The target, a VOC domain-containing protein from Actinomycetes: MAAMTLALGMITVDALAPAPLATWWADQLGGRIVEENDGYFVVVAVGEGTPLFAFQQVEDPTPGKNRIHLDLTTDDLESEVERLVAAGATKIADREMPGFAWVTLADPDGNQFCVSARHEAEATS

The starting antibody Fv: VH: EVQLVQSGAEVKKPGSSVKVSCKASGYDFEYSAHSWVRQAPGQGLEWMGEINLLYGTIYYAQKFQGRVTITADESTSTAYMELSSLRSEDTAVYYCARVGIVLLAINYWGQGTLVTVSS VL: NFMLTQPHSVSESPGKTVTISCTRSSGSISDGHVQWYQQRPGSAPTTVIYRDKRRHSGVPDRFSGSIDSSSNSASLTISGLKTEDEADYYCQSRDSSTLHAVFGGGTKLTVL

Predicted structure:
């Protein structure tokens, strides 16, 4: 009943070319493009209860390492990392702490993100 | 291909109601919003209200508050607008229009439905 | 809500350029993005410009939109006028607090 003051509705990534990047992410997340706006603002729906994932054309994306970093989970980390690299991601590093392992990758535009196994992620968080 | 196909023309008596349908195809209906806009003969476009299916919100223009009801059926991908207590001044072409959920811009229009209110 | 005021009519010769204004009565024109619609006689409107200056799919690049904060207005500019451009043109914006849409009164463009 009581309204929340904020809700996470959408995550927007700046890109020189939103449409190819949006398509790539839709493919990886099992999502679909739901709004194209002639390629300058492309919206991907991933699933109920998940924020929209959007890609906005800019002339000057922020250079360097992205400051916001997605953390994704999967059932089989090794297999998913191999699939992502074959699909055009770049593997940056294998990482671990006691009880927790993950892999850092970059998407085709160089935005870094992490992937971990669901049961391992639950154990350490 | 995005299409919005509206129900056919109607002739109504004053005091009655009309319900216009707008069947959508070629896009994800549940990730869209739909505006209703009318145009009386020789007049401009007049916004009546809008339903946003992603967020489940409905907006009504103040002029029509209490007389207009906007609904949707996701199973048939059909939006509806019902206008009650009809008067001769409600004689108009009624348009449905698809609205993007993020940019909130109308990007496609239906063909229009003529509603004539006469005794 | 605010009002959007357009000239009732404008006319110009084929090959020339016309500008249709859309002036916001209260608050800033920059508080909400402006869309433009074309309506040929007997037809449904079609979207020409959205988000101030973006052309909808299939709209020729001789159609352009702009915002002028100093006059609190938006403009639709059509260059290289063709007889098929003869139509009614409507601007539209949203009240940023209510998200209600507001349409201008419309401008009849005659190509002579």
């Amino acid at each position: 009943m009581a309204a929340m003051t904020l809700a996470l509705g959408m995550i927007t990534v700046d890109a020189l070319a939103p449409a190819p990047l949006a398509t790539w992410w839709a493919d990886q997340l099992g999502g679909r493009i739901v709004e194209e706006n002639d390629g300058y603002f492309v919206v991907v729906a991933v699933g109920e209860g998940t924020p929209l994932f959007a890609f906005q054309q800019v002339e000057d994306p922020t250079p360097g390492k992205n400051r916001i970093h997605l953390d994704l989970t999967t059932d089989d980390l090794e297999s998913e990392v191999e699939r992502l690299v074959a699909a055009g991601a770049t593997k940056i590093a294998d990482r671990e702490m006691p009880g927790f392992a993950w892999v850092t990758l970059a998407d085709p535009d160089g935005n870094q993100f992490c992937v971990s196994a669901r049961h391992e992620a639950e154990a350490t968080s | 291909e995005v299409q919005l196909v509206q129900s056919g023309a109607e002739v109504k008596k004053p005091g009655s109601s009309v319900k216009v349908s707008c069947k959508a195809s070629g896009y994800d209906f549940e990730y869209s919003a739909h505006s209703w806009v009318r145009q009386a003969p020789g007049q401009g476009l007049e916004w009546m209200g809008e339903i946003n299916l992603l967020y489940g919100t409905i907006y009504y223009a103040q002029k029509f508050q209490g007389r207009v009801t906007i609904t949707a059926d996701e199973s048939t991908s059909t939006a509806y607008m019902e206008l009650s207590s009809l008067r001769s001044e409600d004689t108009a072409v009624y348009y449905c229009a698809r609205v993007g959920i993020v940019l909130l811009a109308i990007n496609y229009w239906g063909q229009g439905t003529l509603v004539t209110v006469s005794s | 809500n605010f009002m959007l005021t357009q000239p009732h009519s404008v006319s110009e010769s084929p090959g020339k350029t016309v500008t249709i204004s859309c002036t916001r009565s209260s608050g800033s024109i920059s508080d909400g993005h402006v869309q433009w619609y074309q309506q040929r006689p007997g037809s449904a409107p079609t979207t020409v410009i959205y988000r101030d200056k973006r052309r909808h799919s299939g709209v020729p690049d001789r159609f352009s939109g702009s915002i002028d904060s100093s006059s609190n207005s938006a403009s639709l500019t059509i260059s290289g006028l063709k007889t098929e451009d003869e139509a009614d043109y409507y601007c539209q914006s949203r009240d940023s607090s209510t998200l209600h849409a507001v349409f201008g009164g419309g401008t009849k463009l005659t190509v002579l």

The site comprised target strands bearing Met10, Arg32 to Glu35, Phe41, Val43 and Ala45, and a loop bearing Asn37, Asp38 and Tyr40. CDR-H1 lay against Arg32 and Val34, CDR-H3 reached Glu35 and the hydrophobic surface around Phe41, and the light chain met the loop. Binder residues carry the prefix H: (heavy) or L: (light) and are numbered sequentially along each chain; target residues have no prefix.

All structures and outcomes were computed, and none was tested by experiment. Each variant was made from the baseline, the best design so far, and compared with it.

The first variant combined H:Ile101→Glu + L:Arg54→Met. The isoleucine had hydrogen-bonded to Glu35 through its backbone, and the arginine had rested against Tyr40. Weaker binding was computed for the pair. No reliable pose emerged, so repulsion between the new glutamate and Glu35 was only a possibility, as was loss of the Tyr40 contact.

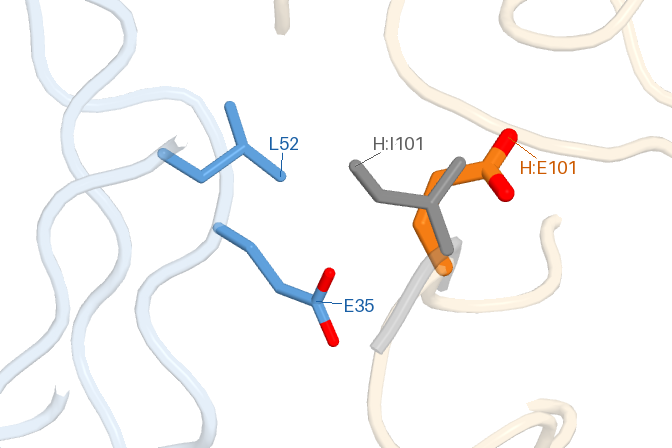
H:Ile101→Glu beside Glu35 and Leu52, with the old side chain in gray, the new one in orange and target residues in blue. Each close-up shows one of several predicted models, with close polar atoms joined by dashes; the description keeps to bonds found in a majority of the models.

H:Glu30→Gln removed the charge from a residue that had formed a salt bridge with Arg32. Its predicted effect on binding, judged against the baseline, was about neutral, and it was not retained. The glutamine found no lasting partner on the target. The bridge apparently contributed little, as is common when water competes for both charges.

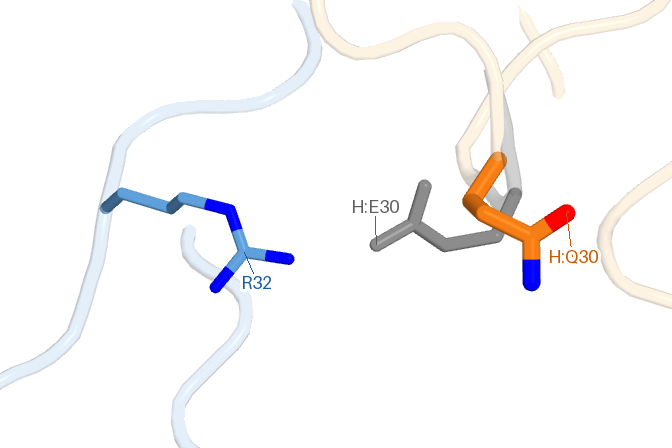
H:Glu30→Gln near the target's Arg32.

H:Ile101→Tyr placed an aromatic ring on a residue whose backbone had bonded to Glu35. This variant was predicted to be a worse binder than the baseline. The backbone bond survived, the ring reached Leu52, and H:Val102 gained contact with Glu35. These additions did not explain the decline, although the larger side chain may have strained the loop.

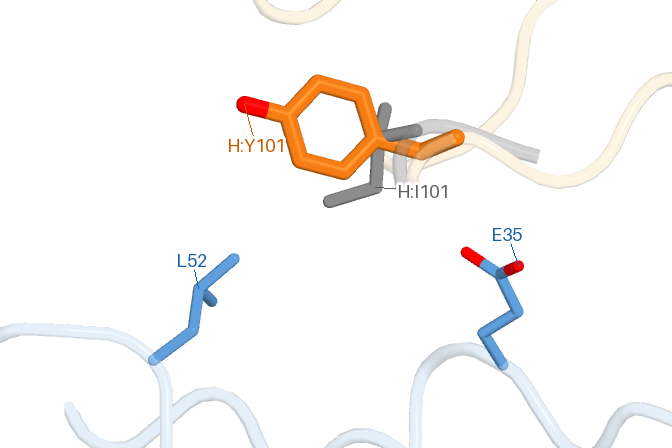
H:Ile101→Tyr with Glu35 and Leu52 of the target.

Two substitutions were then made together, H:Val102→Arg + L:Arg51→Met. The valine had nestled against Met10, Phe41 and Val43 while its backbone bonded to Glu35; L:Arg51 had made no persistent contact. The computed outcome for binding was a decline. The complex could not be modelled with confidence. Burying a charge in a hydrophobic patch would plausibly be costly, but the two effects were not separated.

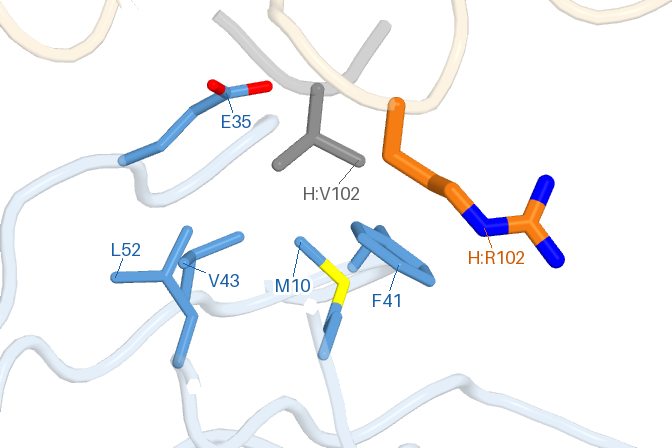
H:Val102→Arg amid Met10, Glu35, Phe41 and Val43.

H:Val102→Tyr offered the same Met10, Phe41 and Val43 patch a larger, uncharged residue. Carrying it, the binder was expected to attach less firmly. Tyrosine kept Met10 and Phe41 but lost Val43, and both it and H:Leu103 lacked the former backbone bonds to Glu35. The patch seemed to suit a compact nonpolar group, with extra bulk displacing the loop.

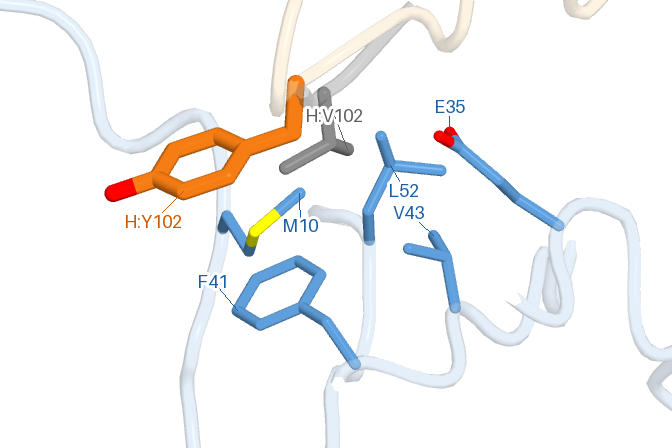
H:Val102→Tyr facing Met10, Glu35, Phe41 and Val43.

H:Leu103→Ala + L:Ser57→Asn altered a leucine that had touched Asn37 and Phe41 and made a backbone bond to Glu35, and a serine whose backbone had bonded to Asp38. Binding was computed to be essentially unaltered, and the baseline stood. Both backbone bonds persisted. Alanine gave up the leucine's packing, while asparagine added contact with Asp38. The loss and gain may have cancelled, or both may have been small.

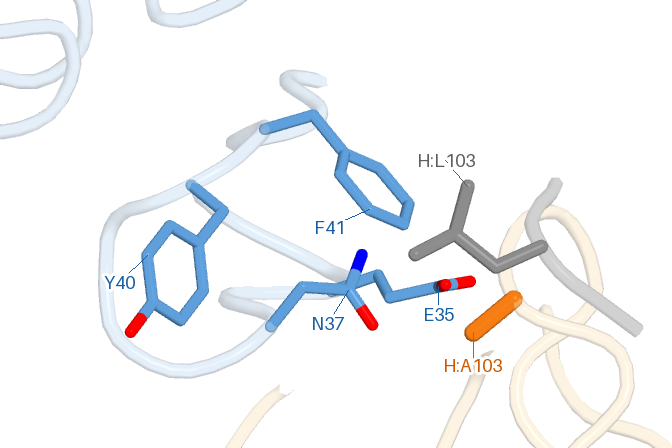
H:Leu103→Ala with Glu35, Asn37, Tyr40 and Phe41.

H:Tyr31→Met replaced a CDR-H1 ring that had covered Val34 and Ala45. Relative to the baseline, the predicted effect was a reduction in binding. Methionine retained only Val34, suggesting that a narrow, flexible chain could not span these small hydrophobic residues as the broad ring had.

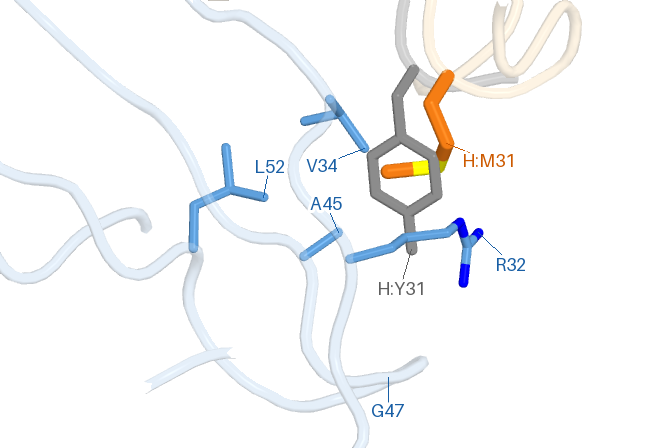
H:Tyr31→Met near Arg32, Val34, Ala45 and Leu52.

H:Asn107→Met changed a CDR-H3 residue that had no regular partner on the target. The variant was modelled as a better binder and became the baseline. Methionine only grazed Asn37 and Asp38, but L:Ser57 gained a further hydrogen bond to Asp38. The benefit may therefore have been indirect, through better seating of the light chain against the target loop.

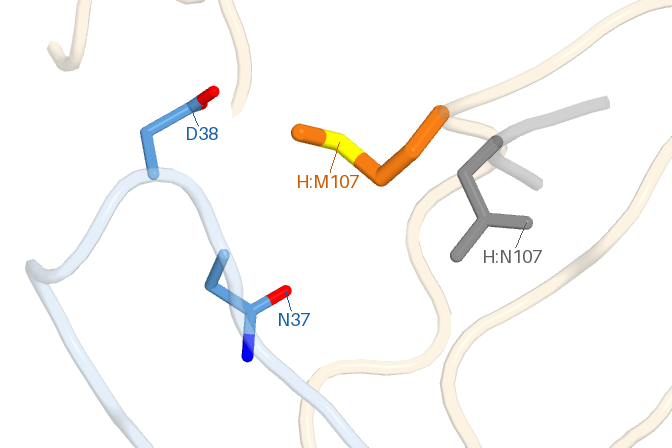
H:Asn107→Met beside Asn37 and Asp38.

The binder next received H:Ile101→Arg + L:Arg55→Asn. The isoleucine had supplied its backbone bond to Glu35, whereas L:Arg55 had merely brushed Asp38. The predicted outcome was a steep decline in binding. Without a dependable pose, contacts could not account for it. Position 101 had now fared poorly with acidic, aromatic and basic residues, consistent with a preference for an aliphatic side chain, though only tyrosine had been tried alone.

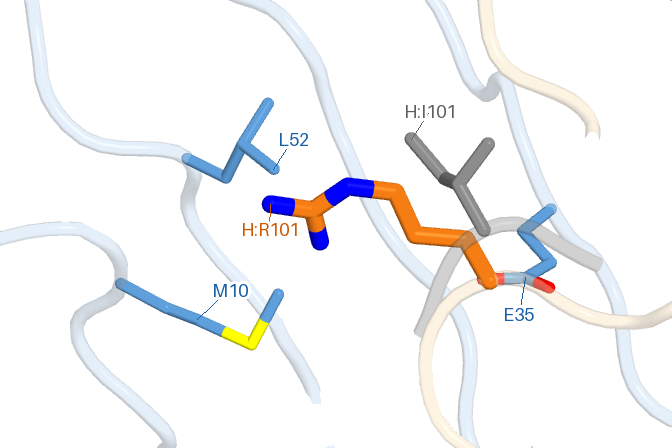
H:Ile101→Arg with Met10, Glu35 and Leu52.

L:Arg51→Met + L:His56→Asn lay wholly within CDR-L2. The arginine had lightly touched Tyr40, and the histidine had both pressed against Asp38 and hydrogen-bonded to it. With these substitutions, the binder was expected to hold the target far less firmly. Methionine made no stable contact, asparagine scarcely reached Asp38, and L:Ser57 lost its added hydrogen bond. Disruption of the donors around Asp38 was the likeliest cause, although a cost at position 51 could not be excluded.

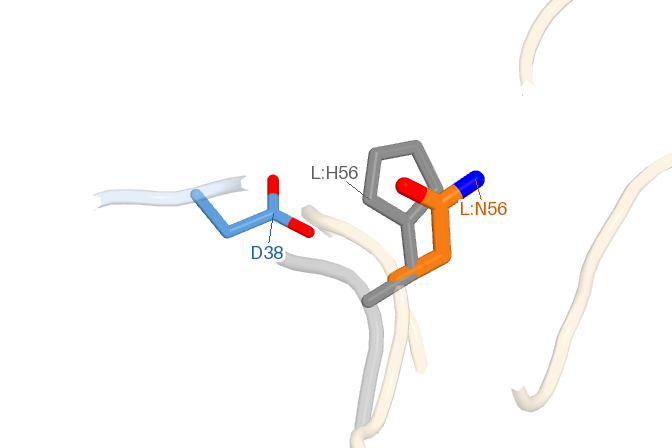
L:His56→Asn next to the target's Asp38.

H:Ala33→Gly + H:Gly100→Ser involved two small residues: the alanine had lacked any steady target contact, and the glycine had just reached Glu35. Tighter binding was computed, and both substitutions entered the baseline. H:Ser100 hydrogen-bonded to Glu35, while H:Gly33 remained unengaged. H:Val102 and H:Leu103 lost their backbone bonds to Glu35, and L:Tyr50 shifted its packing from Asn37 to Tyr40. A hydroxyl suited to the glutamate offered a reasonable explanation, but its contribution was not isolated.

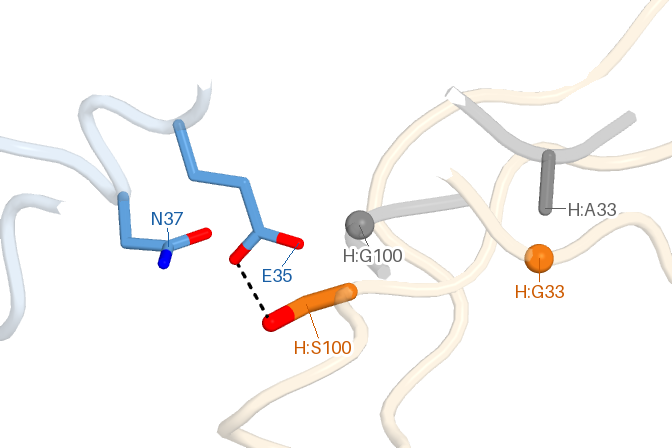
H:Ala33→Gly + H:Gly100→Ser with Glu35 and Asn37.

H:Ser100→Pro exchanged that hydrogen-bonding partner of Glu35 for a cyclic residue. The modelled effect, measured against the baseline design's prediction, was reduced binding. Proline leaned on Glu35 without bonding to it; H:Val102 recovered its backbone bond, but H:Leu103 lost Phe41. Proline has neither a hydroxyl nor a backbone NH and restricts loop geometry, so either the missing donor or the altered shape could have been responsible.

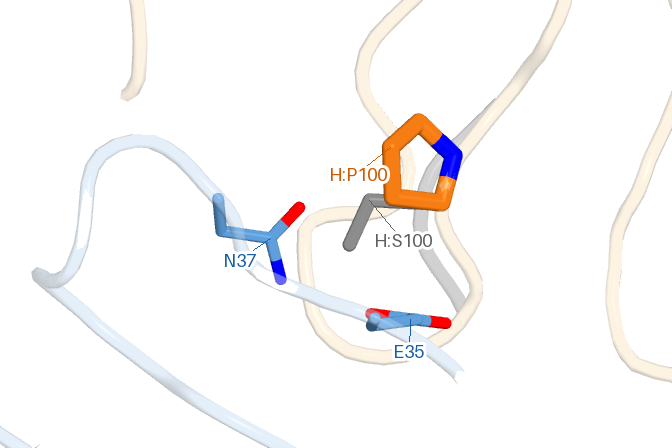
H:Ser100→Pro beside Glu35 and Asn37.

H:Glu30→Arg + L:Arg54→Gly replaced a salt-bridge partner of Arg32 and a side chain that had lain against Tyr40. The variant ranked below the baseline in predicted binding. H:Arg30 brought a positive charge close to Arg32, and L:Gly54 no longer reached Tyr40. H:Asp28 also lost its packing against Arg32 and Val34, although H:Ile101 gained contact with Glu35. Since neutral glutamine had been tolerated at position 30, repulsion or the lost Tyr40 contact seemed a better explanation than the missing bridge.

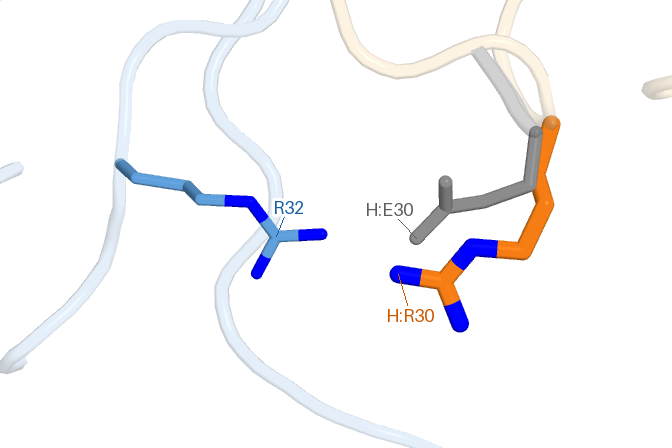
H:Glu30→Arg near the target's Arg32.

Another variant introduced H:Asp28→Tyr + H:Gly33→Ala. The aspartate had touched Arg32 and Val34 and formed a salt bridge with Arg32; the glycine had no consistent contact. The computed outcome was an improvement in binding, and both substitutions were kept. Tyrosine gave up the bridge but spread across Arg32, Ile33 and Val34, while the restored alanine stayed unengaged. H:Tyr31 gained a hydrogen bond to Arg32, and L:His56 gained packing against Asp38. Aromatic coverage of the strand probably outweighed the ion pair, though alanine may have helped indirectly.

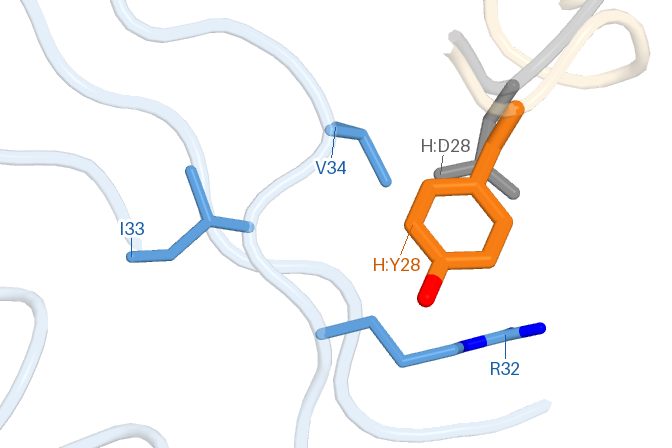
H:Asp28→Tyr alongside Arg32, Ile33 and Val34.

This variant was the best of the series. It differed from the start by H:Asp28→Tyr + H:Gly100→Ser + H:Asn107→Met, ranked far above it in predicted binding, and had a confidently modelled interface.

The final design: VH: EVQLVQSGAEVKKPGSSVKVSCKASGYYFEYSAHSWVRQAPGQGLEWMGEINLLYGTIYYAQKFQGRVTITADESTSTAYMELSSLRSEDTAVYYCARVSIVLLAIMYWGQGTLVTVSS VL: NFMLTQPHSVSESPGKTVTISCTRSSGSISDGHVQWYQQRPGSAPTTVIYRDKRRHSGVPDRFSGSIDSSSNSASLTISGLKTEDEADYYCQSRDSSTLHAVFGGGTKLTVL

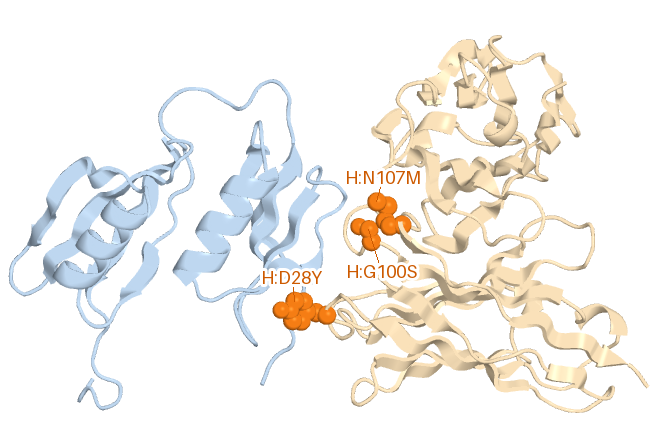
The whole final complex, with the target in pale blue, the binder in pale orange and side chains that differ from the start as orange spheres.

Along the target's Arg32 to Val34 strand, the predictions favored broad aromatic side chains at H:28 and H:31, with H:Tyr31 extending to Ala45 and Leu52. H:30 accepted glutamate or glutamine. In CDR-H3, they favored a small hydrogen-bond donor at H:100 for Glu35, isoleucine at H:101, and a compact hydrophobic residue at H:102 for Met10, Phe41 and Val43. Methionine was preferred to asparagine at H:107 despite little direct contact, and H:103 appeared more forgiving in its one paired test. At the target loop, the best design surrounded Asp38 with hydrogen bonds from L:Tyr50, L:His56 and L:Ser57, and set L:Arg51 and L:Arg54 against Tyr40.

The predictions disfavored tyrosine at H:101 or H:102, proline at H:100 and methionine at H:31. On the less certain evidence of paired substitutions, they also argued against charges at H:101 or H:102, a positive charge beside Arg32, and removal of the light-chain side chains that met Asp38 and Tyr40.